# Editing an antibody against a hydroxyacylglutathione hydrolase domain

The target is a hydroxyacylglutathione hydrolase C-terminal domain-containing protein from Prymnesiophyceae.

Target (residues unprefixed): MVHDLEELQLGRLNIRCHNVPGHTKGSMVYEVSNTEAPEVAPALFTGDAIFCGGCGALFECSAMVMHAAFQVLLSRLRKDAFLFPGHEYTEMLLQMACRREQYNEKALEKLLRARQLRAQQKPTIPSTLEEELSYNPYLRASPHELLLLTQCQPCVE

Starting Fv (heavy chain H:, light chain L:, each numbered sequentially): VH: QVQLQQSGAELVKPGASVKLSCKASGYTFNRHFMHWVKQRPGQGLEWIGEIIAKFDAPNYNQIFEGKATLTVDKSSTTAYLQLSSLTSEDSAVYYCARDSIIDFSFDYWGQGTSVTVSS VL: DIVMTQSPSSLTVTAGEKVTMTCKSSQSLGENPFFETYLTWYQQIPGQPPKLLIYWASDLDSGVPDRFTGSGSGTDFTLTISSVQAEDLAVYYCQNQYAYPLTFGVGTKLELK

Predicted structure:
Amino acid sequence: MVHDLEELQLGRLNIRCHNVPGHTKGSMVYEVSNTEAPEVAPALFTGDAIFCGGCGALFECSAMVMHAAFQVLLSRLRKDAFLFPGHEYTEMLLQMACRREQYNEKALEKLLRARQLRAQQKPTIPSTLEEELSYNPYLRASPHELLLLTQCQPCVE
Amino acid sequence: QVQLQQSGAELVKPGASVKLSCKASGYTFNRHFMHWVKQRPGQGLEWIGEIIAKFDAPNYNQIFEGKATLTVDKSSTTAYLQLSSLTSEDSAVYYCARDSIIDFSFDYWGQGTSVTVSS
Amino acid sequence: DIVMTQSPSSLTVTAGEKVTMTCKSSQSLGENPFFETYLTWYQQIPGQPPKLLIYWASDLDSGVPDRFTGSGSGTDFTLTISSVQAEDLAVYYCQNQYAYPLTFGVGTKLELK
């Protein structure tokens, strides 16, 4: 129903829609900003396209498509944007990130913080895009690395 | 080589308090939660709580709130379990165990400290 | 609190036999798209502290003999020893690592005839 880069107004809020094919062909990220306070960082509602510490794009078959979509998305967004994913899988995804990148202090620090927040029954959401770029393996990967991280399978009916 | 060396057996009176220690070595102490586990004679294992020196903020099993106090001393890499208002139900072996963090398991255990509460 | 139910409470077998014991959780220990299951098994030999055996339901800790196998997902888990040895005489505990408090089962005691 909405298209890539389509903009919607809801009072002082501007909603910019980003097509991020990967998890599904129609995966969307919604960038919400306050048009009357441009200094305030926007919120990104990422659904299952991007999680804190990972991504959900294991159903679509091309790591190349997902990598290109992430590169386009990252080129459009402020790094201080707040990231609000559709699911909170933060602790598990950061455990996997730490296994992949064992010397990444940012990944370990976020994992330990996520453990503490879970113990306190507090959310790990939001993160920031800048933060995610420091530890999220799916946002840090080359095209080849992303292929290795993901399983690319055709959708069979 | 990871080692957890616990303090010696305790014989204590009802109503008193006791403080057990667990000296850790062979790893970066502030990067791992330390857990405490109770085992009464001939019975199973009961999770008391966890603490990590990095945040110095314990998390307790609710049934031990008010009974157990967890602390750490980063400079001596030692974790402590204090038990208050002791009763015969507190007579048990108490273990410290290191959290693997990445593998979600207690990968190294201390030898255990026996606490006996008797009048 | 997640209740961990182990069965049987004890087993008596002959050395070399296959042993199977079960652990059932009152809630799923791994509802996520990544299929990781937060179930851990420990072995406790009499007079010793518990020892890590299996994590993530099926991954053997370093140095654990390959006669030990963990399996299962969701709420139903199994520990199998393919050919029981004399040194396997112990109590085996499963543990929930999914949600606080990190509860244990009551254990299954393995005895040899």

All structures and outcomes here are computed, so a prediction of the interface, not an experiment, settles each comparison.

## The heavy-chain loops and CDR-L3

Problem 1. In CDR-H3, H:Phe104 rests against Glu91 and Gln95. What happens with tyrosine in place of H:Phe104?

Solution. The edit scores above the starting design, and this version becomes the parent sequence. Tyrosine hydrogen-bonds to Glu91 and lies against Arg115. The H:Ile101 backbone also bonds to Arg115, while H:Glu50 loses its salt bridge there. A hydroxyl probably suits these polar surroundings better than a bare ring.

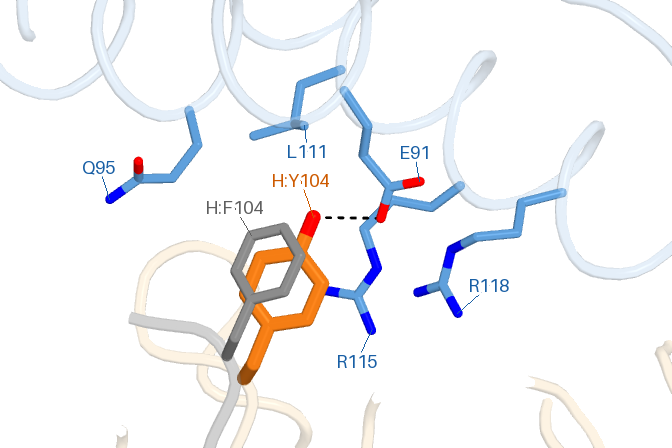
Tyrosine (orange) in place of H:Phe104 (gray), with target residues Glu91, Gln95 and Arg115 in blue. Here and below, any dashes link polar atoms that lie close in one sampled model; the text goes by what most predictions agree on, which may be fewer bonds.

Problem 2. H:Lys54, in CDR-H2, touches Leu112. How does tyrosine in place of H:Lys54 fare?

Solution. It scores below the parent sequence. Tyrosine keeps the Leu112 contact and hydrogen-bonds to Glu109, but L:Tyr38 and L:Trp56 leave Met92. Lysine's positive charge may be worth more near Glu109 than the new bond.

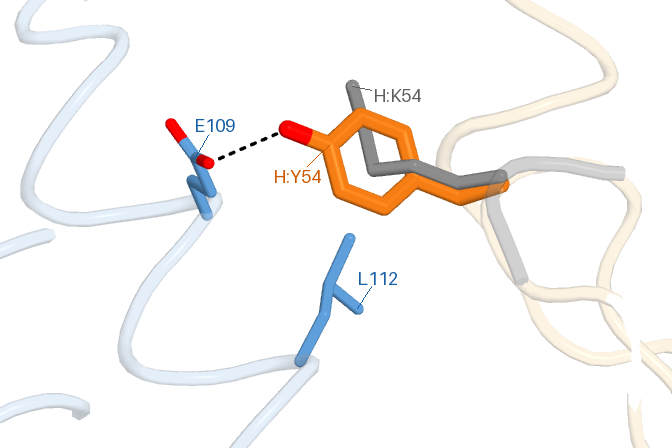
Tyrosine in place of H:Lys54, with Glu109 and Leu112.

Problem 3. H:Ile52, in the same loop, also leans on Leu112. What does methionine in place of H:Ile52 do?

Solution. This step scores below the parent sequence. Methionine still reaches Leu112, but H:Lys54 no longer does, and CDR-L1 loses contacts with Tyr89 and Met92. The stiffer, branched isoleucine may hold the loop in a better position.

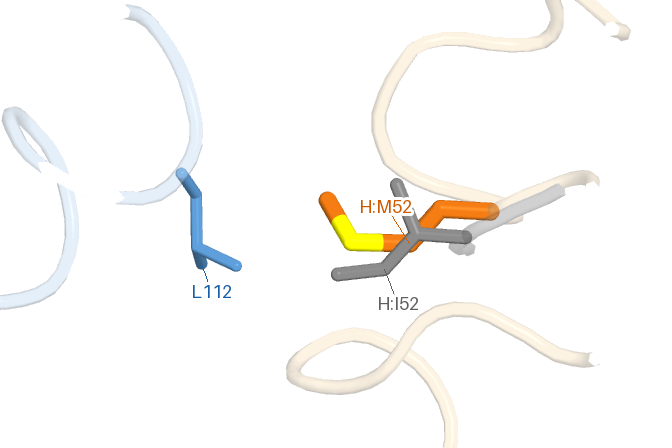
Methionine in place of H:Ile52, with Leu112.

Problem 4. In CDR-L3, the backbone of L:Tyr98 hydrogen-bonds to Arg118. What follows from arginine in place of L:Tyr98?

Solution. It scores level with the parent sequence, which stays. The bond survives, probably because it does not depend on the side chain.

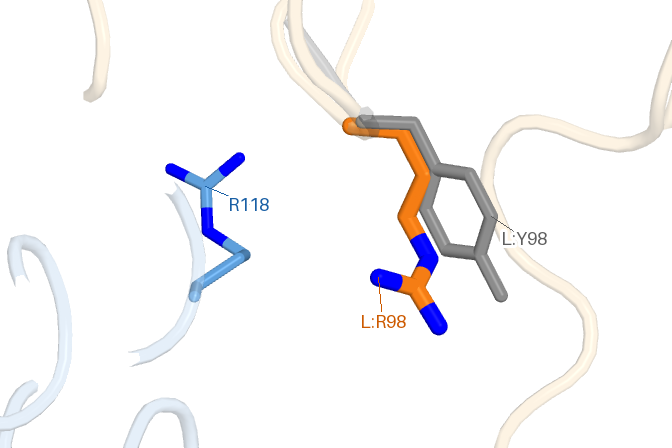
Arginine in place of L:Tyr98, with Arg118.

Problem 5. H:Phe55, in CDR-H2, covers Leu112, Arg113 and Gln116. How does tyrosine in place of H:Phe55 compare?

Solution. The two score about the same, and phenylalanine stays. Tyrosine holds Arg113 and Gln116 but leaves Leu112, as do H:Ile52 and H:Lys54. New contacts, from H:Arg31 to Leu112 and from CDR-L1 to Met92, may compensate.

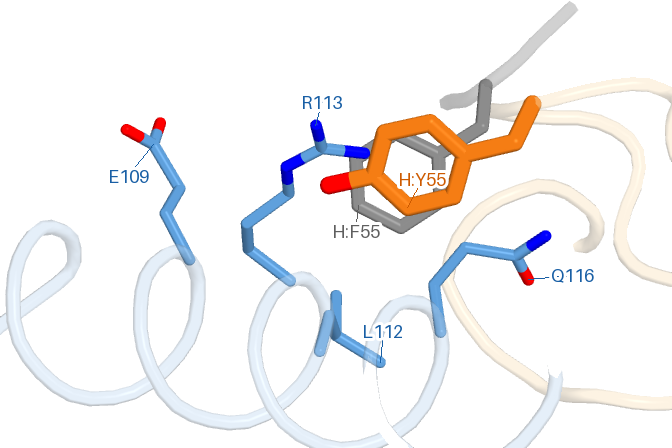
Tyrosine in place of H:Phe55, with Leu112, Arg113 and Gln116.

## The surface around Met92 and Gln95

Problem 6. H:Ile102, in CDR-H3, nestles against Gln95, Cys98 and Arg99, and its backbone bonds to Gln95. What about valine in place of H:Ile102?

Solution. The step scores on a par with the parent sequence and is not kept. Valine touches only Cys98, which suggests that a smaller branched, nonpolar residue is enough here.

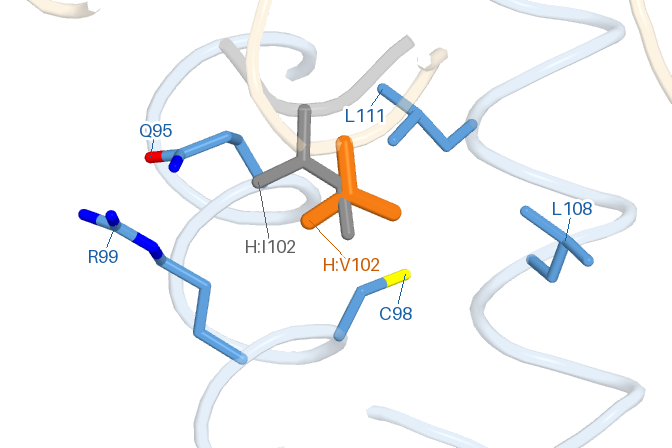
Valine in place of H:Ile102, with Gln95, Cys98 and Arg99.

Problem 7. In CDR-L1, L:Phe34 meets Tyr89, Met92, Leu93, Met96, Pro154 and Val156. What does tyrosine in place of L:Phe34 change?

Solution. The edit scores about even, so the parent sequence stands. Tyrosine touches only Pro154 and Cys155, while L:Phe35 moves onto Met92 and Met96. The neighboring ring seems to take over part of this hydrophobic patch.

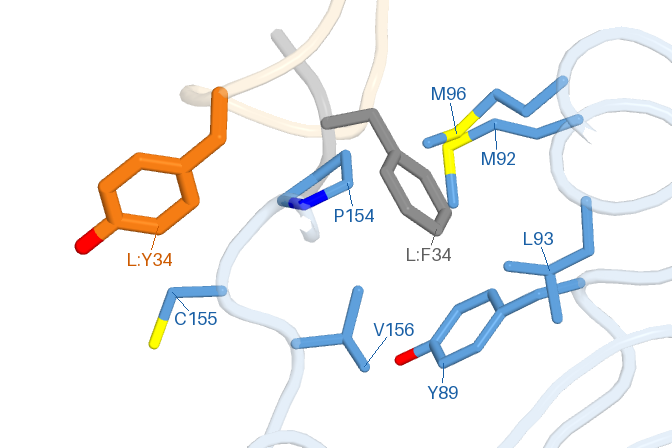
Tyrosine in place of L:Phe34, with Tyr89, Met92, Leu93, Pro154 and Cys155.

Problem 8. H:Tyr104 hydrogen-bonds to Glu91 and lies against Arg115. What happens with aspartate in place of H:Tyr104?

Solution. It scores neither above nor below the parent sequence, and tyrosine stays. Aspartate brings a like charge close to Glu91, but it hydrogen-bonds to Gln95, and H:Glu50 regains its salt bridge with Arg115. These gains may offset the repulsion and several lost backbone bonds. Both tyrosine and aspartate offer a hydrogen bond that phenylalanine cannot.

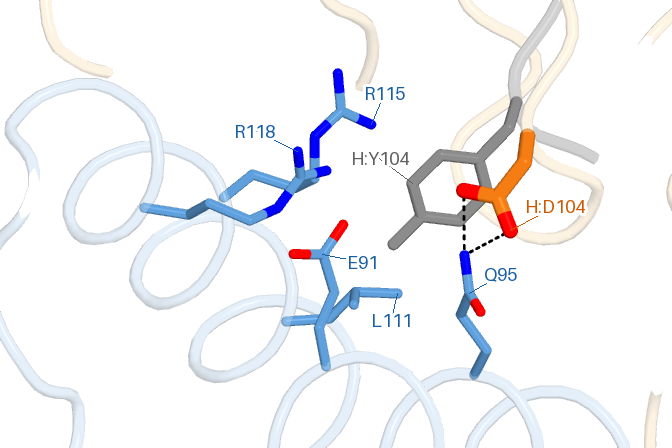
Aspartate in place of H:Tyr104, with Glu91, Gln95 and Arg115.

Problem 9. L:Trp56, in CDR-L2, sits against Met92. How does glutamine in place of L:Trp56 fare?

Solution. This design scores above the parent sequence and succeeds it. Glutamine hydrogen-bonds to Gln95 and Arg99. L:Tyr38 also bonds to Gln95, and L:Glu31 settles against Tyr89 and Met92, although a few other contacts lapse. A slim amide probably matches the polar side chains on this helix better than a bulky ring does.

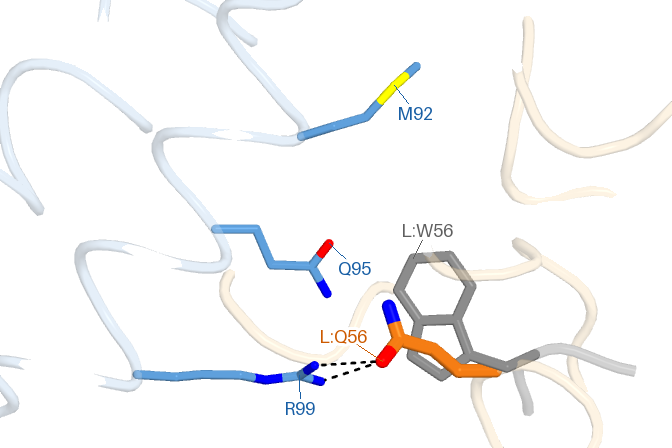
Glutamine in place of L:Trp56, with Met92, Gln95 and Arg99.

## CDR-H3 and the helix bearing Arg115

Problem 10. H:Asp99, in CDR-H3, forms a salt bridge with Arg115. What comes of asparagine in place of H:Asp99?

Solution. It scores far below the parent sequence. Asparagine only grazes Arg115, and H:Ala57 and H:Asn59 lose their hydrogen bonds to Gln116. Since the two side chains are nearly the same shape, the missing negative charge is the likely cause.

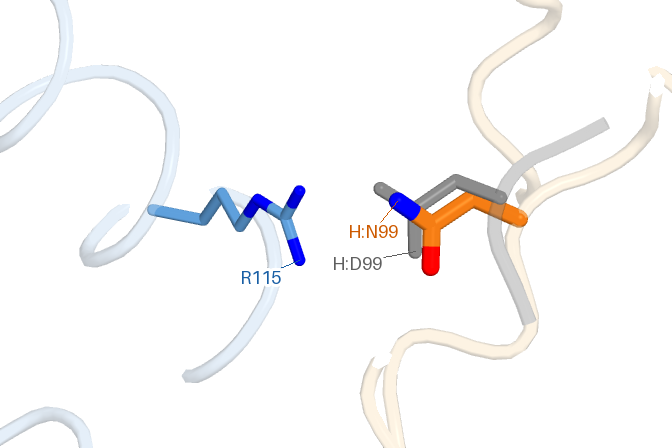
Asparagine in place of H:Asp99, with Arg115.

Problem 11. H:Ile102 now touches Cys98 and Arg99, with its backbone still bonded to Gln95. What about histidine in place of H:Ile102?

Solution. The result falls far below the parent sequence. The model cannot place the antibody reliably, so contacts offer no explanation. Given that valine is tolerated, the site may be unsuited to a wider, more polar ring.

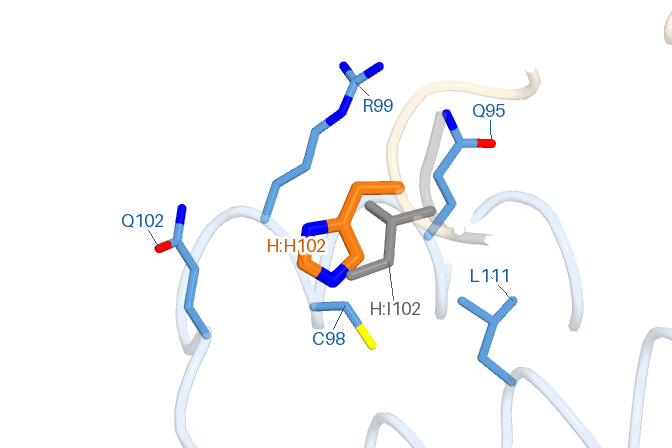
Histidine in place of H:Ile102, with Gln95, Cys98 and Arg99.

Problem 12. In CDR-H2, H:Ala57 bonds to Gln116 through its backbone. What does leucine in place of H:Ala57 do?

Solution. It scores much like the parent sequence, so alanine remains. Leucine keeps the bond and reaches Gln120, and a few contacts appear elsewhere. Nonpolar bulk against a polar glutamine apparently adds little.

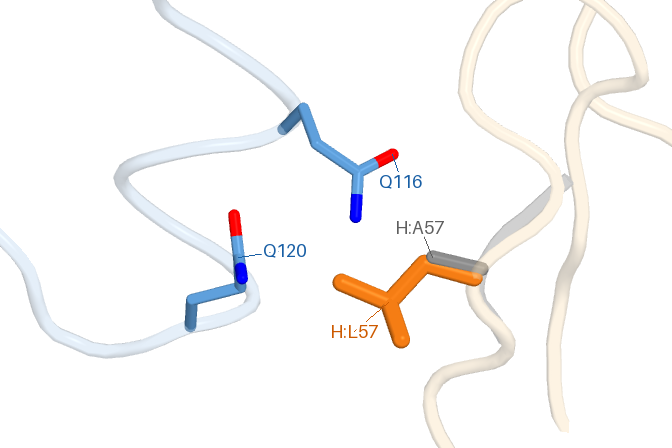
Leucine in place of H:Ala57, with Gln116 and Gln120.

Problem 13. L:Tyr100, in CDR-L3, lies against Arg118 and Ala119. How does leucine in place of L:Tyr100 compare?

Solution. The step scores level and is set aside. Leucine retains only Ala119, so the ring's contact with Arg118 appears dispensable.

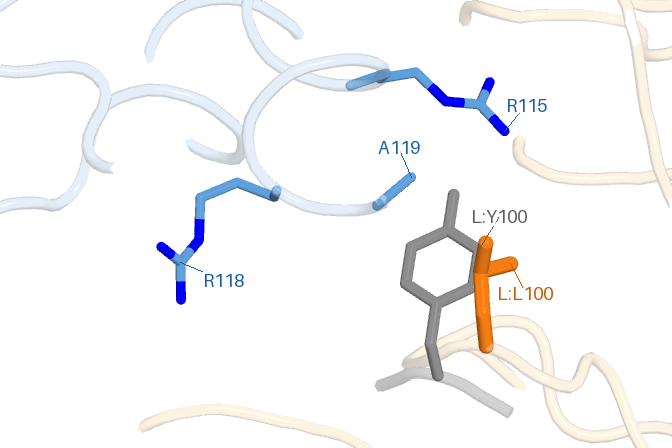
Leucine in place of L:Tyr100, with Arg118 and Ala119.

Problem 14. H:Phe55 still spans Leu112, Arg113 and Gln116. What happens with leucine in place of H:Phe55?

Solution. Leucine scores below the parent sequence. It keeps Leu112 and Gln116 but misses Arg113, and the bonds from H:Ala57 and H:Asn59 to Gln116 disappear. Phenylalanine and tyrosine both reach Arg113, so an aromatic face against that arginine may be what matters.

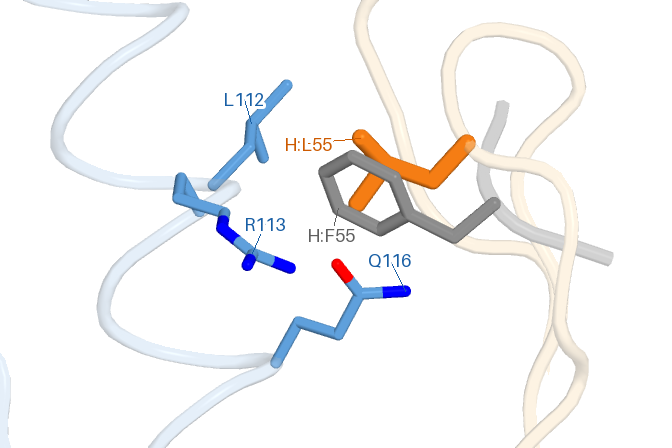
Leucine in place of H:Phe55, with Leu112, Arg113 and Gln116.

## CDR-L1

Problem 15. L:Phe35 contacts Tyr89, Met92 and Leu93. What follows from tyrosine in place of L:Phe35?

Solution. It scores about the same as the parent sequence and is not adopted. Tyrosine makes no lasting contact with the target. The contacts do not explain why this costs so little.

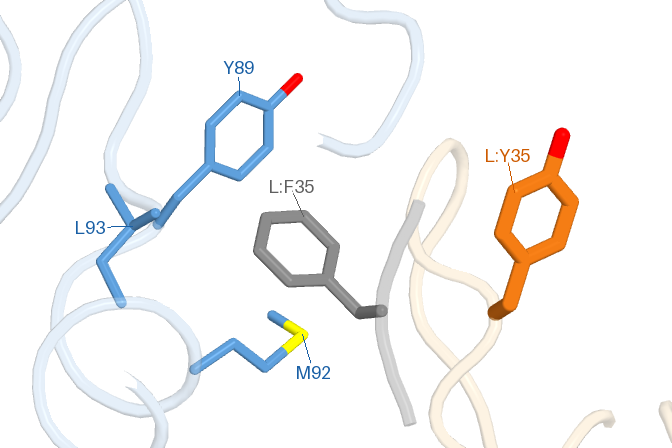
Tyrosine in place of L:Phe35, with Tyr89, Met92 and Leu93.

Problem 16. L:Pro33 just brushes Pro154. How does isoleucine in place of L:Pro33 fare?

Solution. The two score alike, and proline stays. Isoleucine reaches Tyr89 and Val156, while L:Glu31 leaves Tyr89, so the gain and loss may cancel.

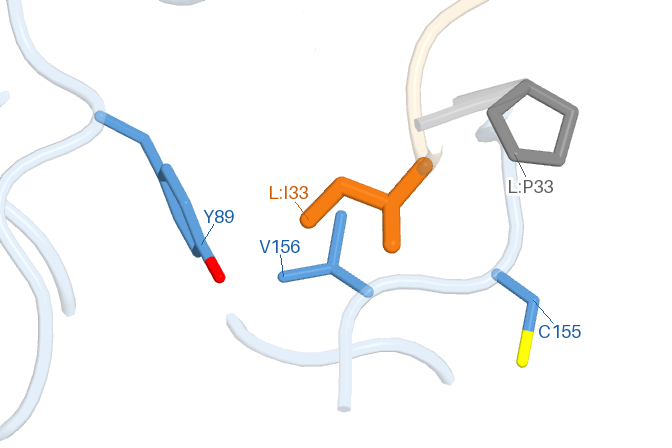
Isoleucine in place of L:Pro33, with Tyr89 and Val156.

## The whole interface

The best design comes from step 9 and carries tyrosine in place of H:Phe104 and glutamine in place of L:Trp56. It scores far above the start, and its interface is predicted with moderate confidence.

Final Fv: VH: QVQLQQSGAELVKPGASVKLSCKASGYTFNRHFMHWVKQRPGQGLEWIGEIIAKFDAPNYNQIFEGKATLTVDKSSTTAYLQLSSLTSEDSAVYYCARDSIIDYSFDYWGQGTSVTVSS VL: DIVMTQSPSSLTVTAGEKVTMTCKSSQSLGENPFFETYLTWYQQIPGQPPKLLIYQASDLDSGVPDRFTGSGSGTDFTLTISSVQAEDLAVYYCQNQYAYPLTFGVGTKLELK

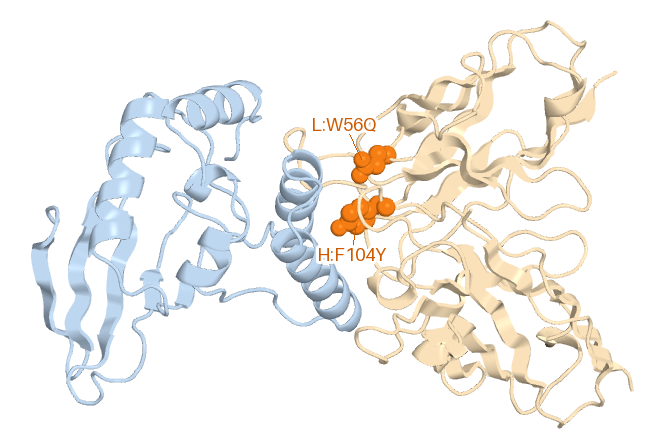
The final complex, with the target pale blue, the binder pale orange and the side chains that differ from the start as orange spheres.

The predictions favor a negative charge at H:99 to pair with Arg115, and a compact, branched nonpolar residue at H:102 against Cys98. Around Glu91, Gln95 and Arg99, they favor hydrogen-bonding side chains: tyrosine at H:104, where aspartate does about as well, and glutamine at L:56. CDR-H2 does best with isoleucine at H:52 on Leu112, lysine at H:54 and an aromatic ring at H:55 against Arg113 and Gln116.

The CDR-L1 and CDR-L3 positions tried, along with H:57, tolerate their edits without gaining from them. The predictions argue most strongly against removing the charge at H:99 or putting histidine at H:102, and also against methionine at H:52, tyrosine at H:54 and leucine at H:55.